# Mutating a minibinder against a Sulfolobaceae START domain protein

A tryptophan marks one end of this binding site, beside a greasy run of methionines and a phenylalanine. Farther along, the surface turns to lysines, arginines and histidines. The site belongs to the coenzyme Q-binding protein COQ10 START domain-containing protein from Sulfolobaceae, and the starting binder was a 66-residue miniprotein that laid two helices across it.

Target sequence: MARFQVDYELKCDRNEVLNKLKDIRSIPTYWKGTRELQVISDDGKVAYAKVRFAFPASGKVRITRLDDGIRMDYLEGPFTGYQETLVGTEKIVSTWDVKFNWMFKMMEKKNVEHFKEGTKHALMRLQGIEVQP

Starting binder: NNLSPGEREENAFRDELYGDFQKLRAAFRARARRDRTGAFQAEARQFEREFRVFERAYRAEVARTQ

This is the structural model for those sequences.
């Protein structure tokens, strides 16, 4: 079980960030660890999708739009659990609680460090802040 | 090439992860020669099966991003 949180200062309009988060098809444009998101169903609140990850693996996700963010439940794939991204008045906070499958758990520390860095970069890209190479 | 910095970063991690799994494969193979217990032999066989699935996906992903 890997549990961690990443935050980043809110630098732009809160509603613009919320709108982009809730535009779930835009996720691969800022969350680069997610190569593809194929929406299967979307009722405006809850969406189900297939994902293709960069390291590579495929999975299934349920995305719930919240008043102040989104929640992604990873239903199957190289890891299961959730991440939840909430936009406050001064910062954006992404909370992760995931379990890696047997093989990927062997590299859990390295995976967690990559997820933390990838999340920080995603929160920056979400606000139009350039991530330096 | 037209890859964004973020795409390059993810490709670098993908390649490093593959290399780490290759090292782990070698370690499992080396220990399997010494540790003849049924429990470890079963674990080593399972790693081989999982690694081959991952390796196939990895090669397809590399070809897709060429």
């Amino acid at each position: 079980m890997a549990r961690f949180q990443v935050d980043y200062e809110l630098k732009c309009d809160r509603n613009e960030v919320l709108n982009k988060l809730k535009d779930i098809r835009s996720i691969p444009t800022y969350w680069k660890g997610t190569r593809e998101l194929q929406v299967i169903s979307d009722d405006g609140k809850v969406a189900y999708a297939k994902v293709r990850f960069a390291f590579p693996a495929s999975g299934k996700v349920r995305i719930t739009r919240l008043d102040d963010g989104i929640r992604m439940d990873y239903l199957e794939g190289p890891f299961t659990g959730y991440q939840e991204t909430l936009v406050g008045t001064e910062k954006i906070v992404s909370t992760w609680d995931v379990k890696f499958n047997w093989m990927f758990k062997m590299m859990e520390k390295k995976n967690v460090e990559h997820f933390k860095e990838g999340t920080k970069h995603a929160l920056m890209r979400l606000q139009g802040i350039e991530v330096q190479p | 090439n037209n890859l964004s910095p973020g795409e390059r970063e993810e490709n670098a991690f993908r390649d490093e992860l593959y290399g780490d799994f290759q090292k782990l494969r070698a370690a499992f193979r080396a220990r399997a020669r010494r540790d003849r217990t049924g429990a470890f032999q079963a674990e080593a066989r399972q790693f081989e099966r999982e690694f081959r699935v991952f390796e196939r996906a990895y090669r397809a992903e590399v070809a897709r991003t060429q």

All structures and outcomes here were computed from models of the interface, not measured. Each variant was made from the best design so far, the incumbent, and compared with it.

## D20N

D20N, in the binder's first helix, left predicted affinity about the same. Aspartate had rested against the target's Met107 and formed a salt bridge with its Lys110. Neutral asparagine kept only the methionine contact, which suggests that the charge pair was dispensable. The starting design remained the incumbent.

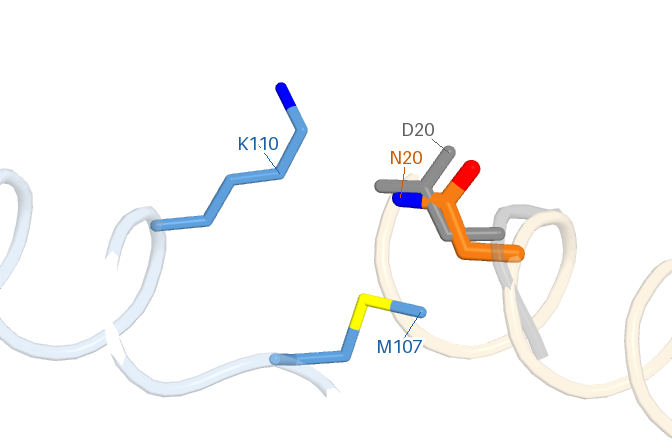
D20N, with the old side chain in gray, the new one in orange, and target Met107 and Lys110 in blue. Here and below, any dashes link polar atoms that lie close in one sampled model; the text goes by what most predictions agree on, which may be fewer bonds.

## A57S

In the second helix, A57S made no real difference to predicted binding. Alanine had grazed the target's Pro56, and the slightly larger serine made fuller contact, but the mutation was not kept.

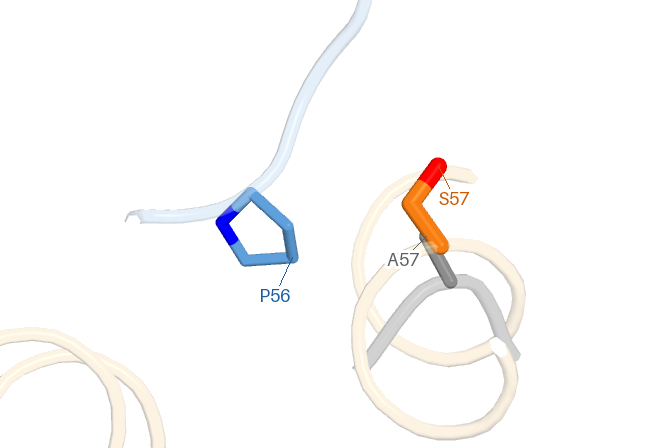
A57S beside target Pro56.

## E9D

The modelled interaction held steady with E9D. This first-helix glutamate had hydrogen-bonded to target His121 while sitting near the like-charged Glu117. The shorter aspartate only brushed target His114 and His121, so losing the bond may have been offset by easing the repulsion.

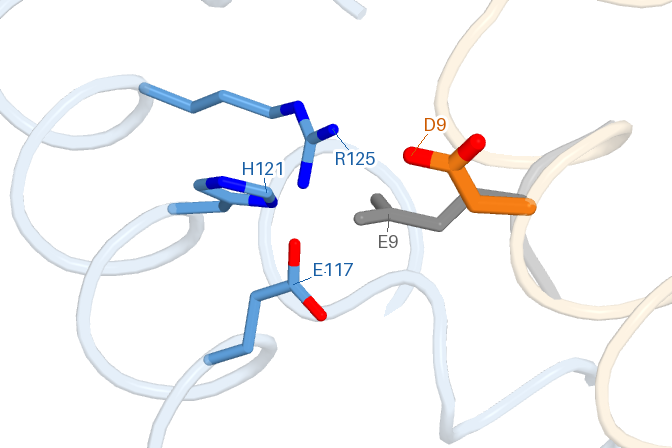
E9D with target Glu117, His121 and Arg125.

## F51M

F51M was neither a better nor a poorer predicted binder. Both the ring and the flexible methionine reached from the second helix to target Met103, so this contact did not seem to require an aromatic side chain.

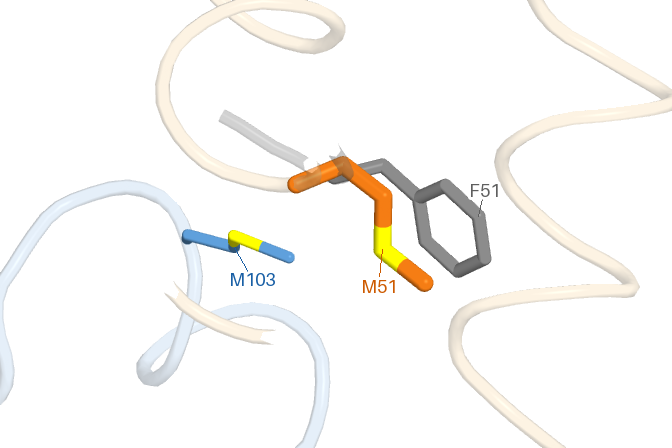
F51M next to target Met103.

## Q46Y

Predicted affinity hardly moved with Q46Y. Glutamine on the second helix already lay against the target's Trp102, and tyrosine did likewise, with no apparent benefit from pairing two aromatic residues.

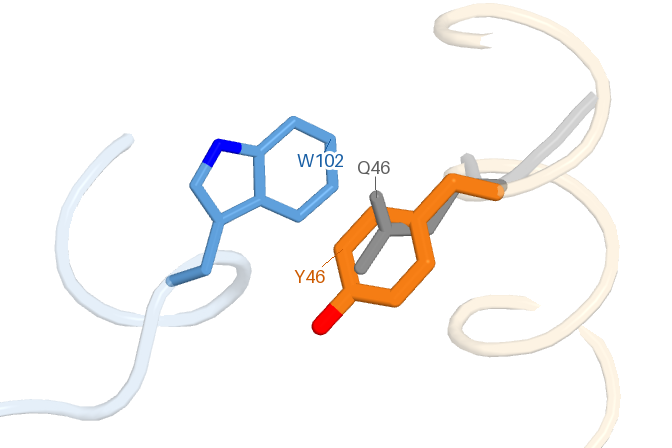
Q46Y beside target Trp102.

## R14H

With R14H, in the first helix, predicted binding was weaker. Arginine had leaned on target Phe55, close to the positive charge of target Arg35. Histidine avoided that repulsion, touched target Ala54 and Phe55, and hydrogen-bonded to their backbone. However, binder Phe13 lost contact with target Phe55 and Asn111, and binder Glu16 no longer nestled against target Lys110. Those losses may have outweighed the local gains.

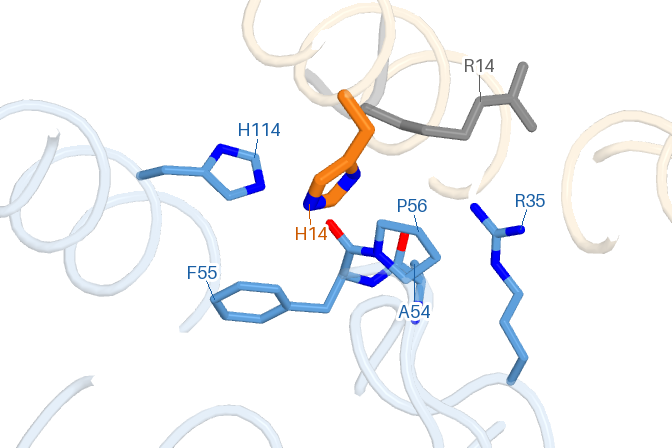
R14H among target Arg35, Ala54, Phe55, Pro56 and His114.

## E7Q, E10R and F21W

Combining E7Q, E10R and F21W in the first helix made predicted affinity fall sharply. Binder Gln7 gained a hydrogen bond to target Arg35, and binder Trp21 added target Phe104 to its methionine contacts. At position 10, arginine gave up glutamate's hydrogen bond to target His114 and bonded instead to the backbone of target Pro28, Lys32 and Thr34, bringing its positive charge near that lysine. The charge reversal is a plausible cause, but the three mutations were not separated.

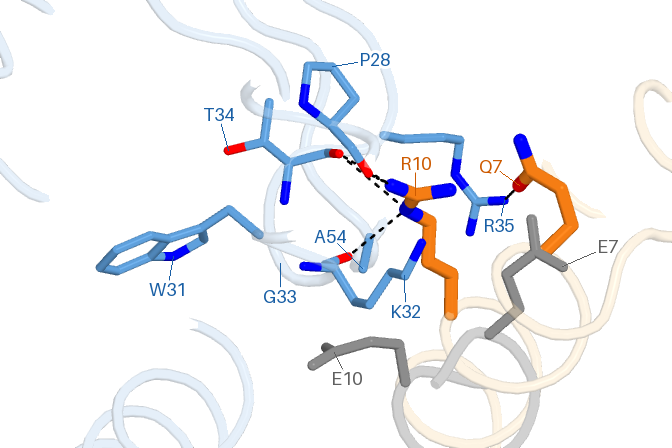
E10R and E7Q near target Pro28, Lys32, Thr34, Arg35 and Ala54.

## E9Y

E9Y left the modelled interaction about as strong as before. Tyrosine spread across target His114, Glu117 and His121, moving this position's hydrogen bond from His121 to His114, while binder Glu10 lost its snug fit against His114. Position 9 had now tolerated both a short acid and a large ring.

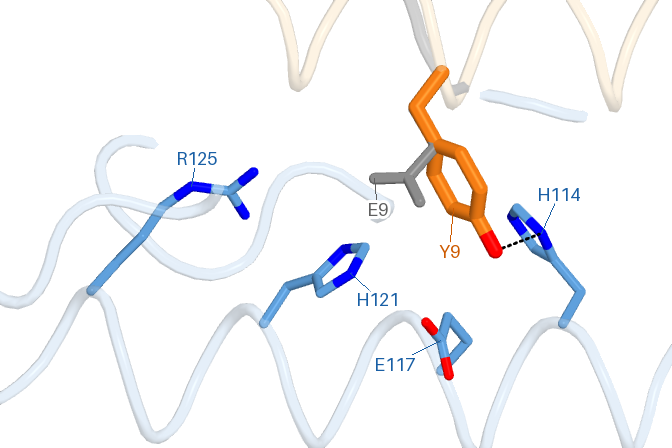
E9Y with target His114, Glu117, His121 and Arg125.

## E10F

E10F produced a far poorer predicted binder. Phenylalanine touched the same target residues as glutamate (Lys32, Gly33, Ala54 and His114) but could not hydrogen-bond to the histidine. Binder Phe13 also slipped off target Lys110. Both replacements of Glu10 had removed the His114 bond, which suggests that this spot favors an acidic hydrogen-bond acceptor over bulk.

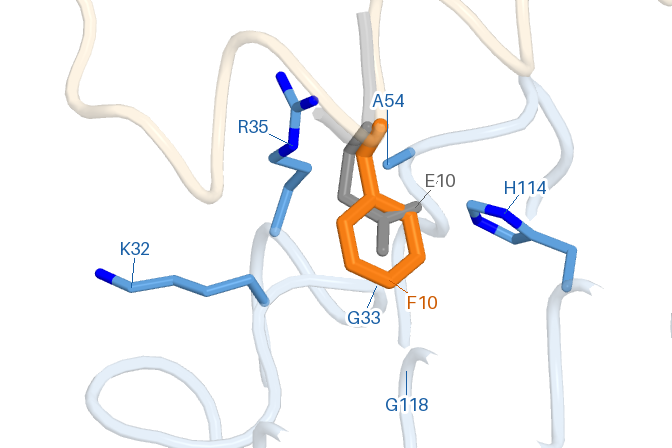
E10F among target Lys32, Gly33, Ala54 and His114.

## S4G

S4G had little effect on predicted binding. Serine, in the loop before the first helix, had only skimmed target Lys32, so glycine had little to lose by making no lasting contact. The starting design was still the incumbent.

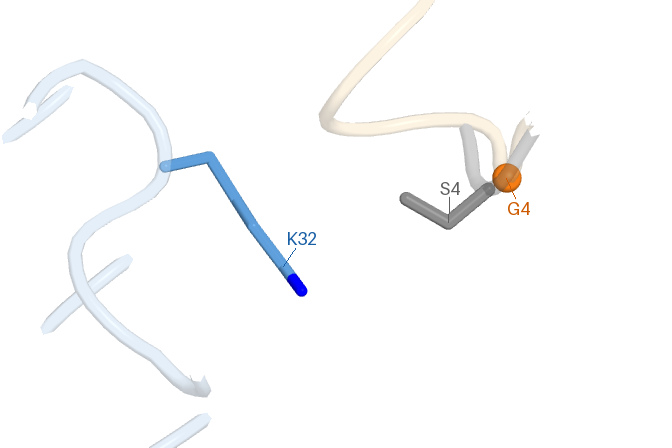
S4G near target Lys32.

## E61D

Predicted affinity rose with E61D, and this variant became the incumbent. The second-helix glutamate had formed salt bridges with target Arg35 and Arg52 and touched target Pro56. Aspartate, one carbon shorter, kept all of these and also settled against Arg35, as did binder Thr65. The shorter acid may have allowed a closer fit here, although binder Arg14 lost contact with target Phe55.

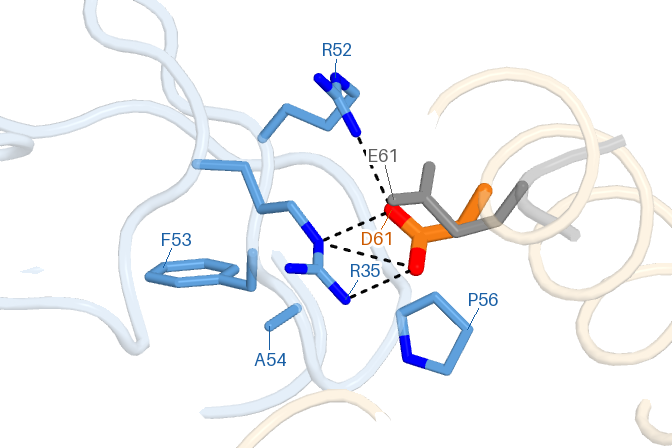
E61D with target Arg35, Arg52 and Pro56.

## D61Y

The modelled interaction got weaker with D61Y. Tyrosine lay against target Arg52 but formed neither salt bridge, and binder Thr65 came away from target Arg35. A neutral ring apparently could not substitute for a negative charge beside two arginines, so Asp61 stayed.

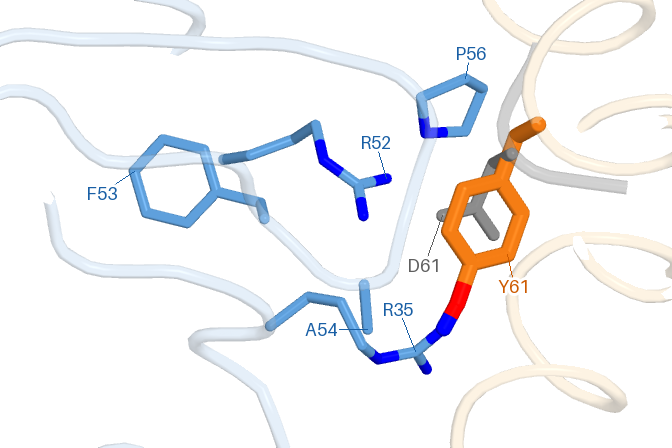
D61Y with target Arg35, Arg52 and Pro56.

## F21Y

F21Y gave a better predicted binder and joined E61D in the incumbent. In the previous incumbent, this first-helix phenylalanine had touched target Met103, Phe104 and Met107. Tyrosine kept both methionine contacts and added a hydrogen bond to the backbone of Met103. Even a greasy patch has polar backbone groups, and reaching one with a hydroxyl probably explains the gain.

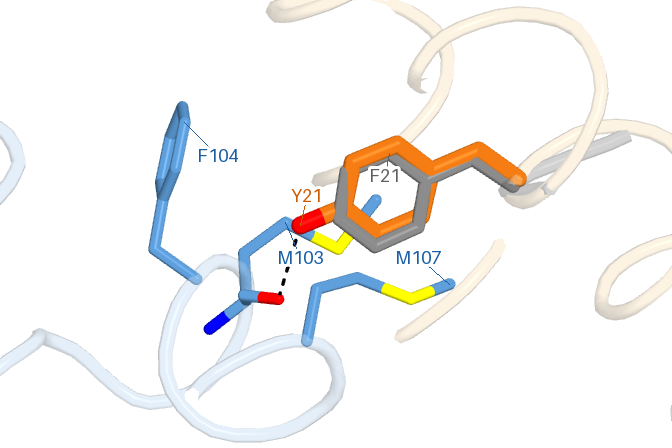
F21Y beside target Met103, Phe104 and Met107.

## E7D, E9R and E16S

Together, E7D, E9R and E16S made predicted binding stronger, and all three first-helix mutations were carried forward. Binder Glu7 had lacked a stable partner, whereas aspartate formed a salt bridge with target Lys32. Binder Arg9 rested on target His121 and traded glutamate's hydrogen bond there for one to the backbone of target Gln132. It removed the repulsion with target Glu117 but introduced another with target Arg125. Binder Ser16 replaced a salt bridge to target Lys110 with a hydrogen bond. No single mutation can take the credit.

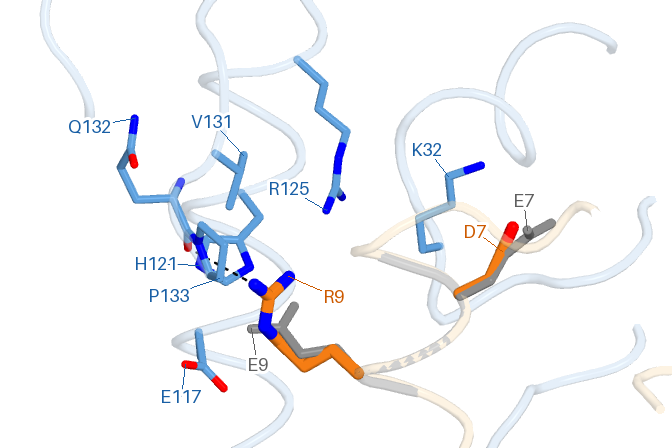
E9R and E7D with target Lys32, Glu117, His121, Arg125 and Gln132.

## Y21L

Y21L made predicted affinity fall. Leucine fitted against target Met103, Phe104 and Met107 but had no hydroxyl to offer the backbone. The missing hydrogen bond is the likely cause, and a new salt bridge between binder Arg9 and target Glu117 did not make up the difference.

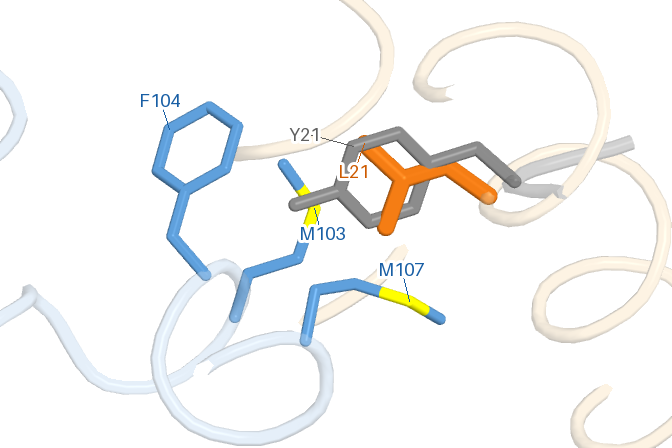
Y21L beside target Met103, Phe104 and Met107.

## F54L

Predicted binding was essentially unchanged by F54L. The binder's second-helix phenylalanine had touched target Phe55, Pro56 and Phe104, while the smaller leucine reached only the proline. The contacts do not explain why this cost so little. The incumbent kept Phe54.

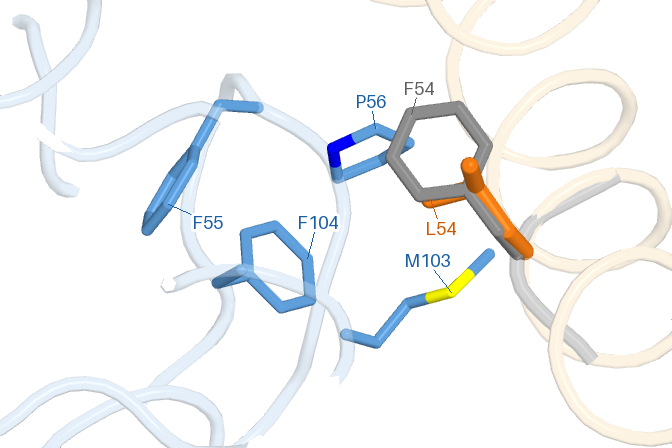
F54L among target Phe55, Pro56, Met103 and Phe104.

## D20F, Y21L and E43M

The variant carrying D20F, Y21L and E43M was a poorer predicted binder. Binder Phe20 gave up the salt bridge to target Lys110 and lay against target Phe104, Met106 and Met107. Binder Leu21 again lacked the backbone hydrogen bond, and Met43 on the second helix only grazed target Trp102, as glutamate had. Y21L had weakened predicted binding alone and may account for this result, leaving the other two mutations' effects uncertain.

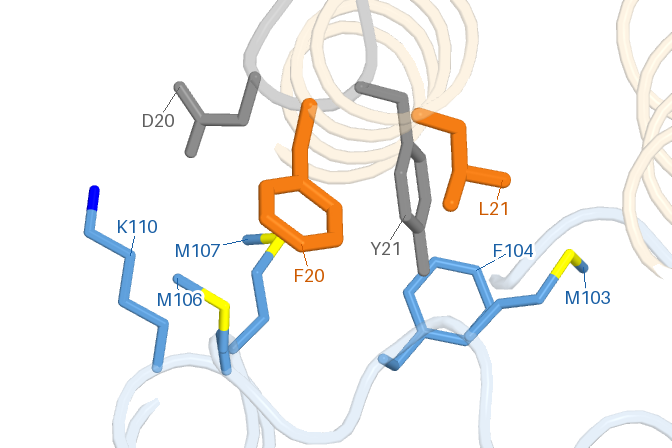
D20F and Y21L with target Met103, Phe104, Met106, Met107 and Lys110.

## Y21M

With Y21M, the modelled interaction got weaker. Methionine covered target Met103, Phe104 and Met107, and binder Phe28 and Phe54 gained hydrophobic contacts nearby, but the backbone hydrogen bond was gone. As with leucine, greasy contact alone seemed unable to replace it.

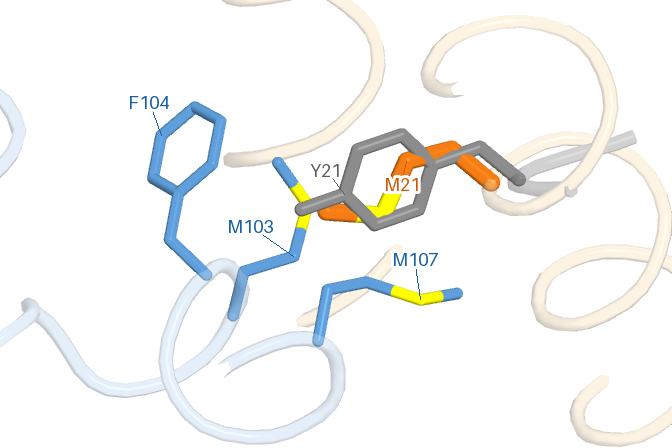
Y21M beside target Met103, Phe104 and Met107.

## The final design

The best design carried E7D, E9R, E16S, F21Y and E61D. It was a far better predicted binder than the starting design, and its interface was modelled with confidence.

Final binder: NNLSPGDRRENAFRDSLYGDYQKLRAAFRARARRDRTGAFQAEARQFEREFRVFERAYRADVARTQ

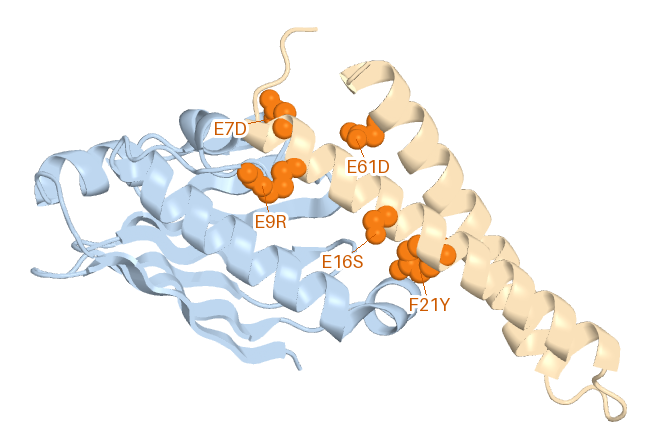
The final complex, with the target in pale blue, the binder in pale orange, and side chains that differ from the start as orange spheres.

## What this target wants from a binder

The predictions favored hydrophobic cover over the target's methionine-rich helix and neighboring Phe55 and Pro56, supplied by binder Phe13, Leu17, Tyr21, Leu24, Phe47, Phe51 and Phe54. Several of these were never varied, while positions 51 and 54 accepted another greasy side chain. Position 21 did best with tyrosine, whose hydroxyl reached the backbone of target Met103.

On the polar side, the models favored two acids on the binder: glutamate at position 10, bonded to target His114, and aspartate at 61, paired with target Arg35 and Arg52. Binder Asp7, Arg9 and Ser16 were favored as a set.

The predictions argued against replacing either of those two acids with an aromatic ring, swapping the binder's Tyr21 for a purely hydrophobic residue, or putting histidine in place of its Arg14.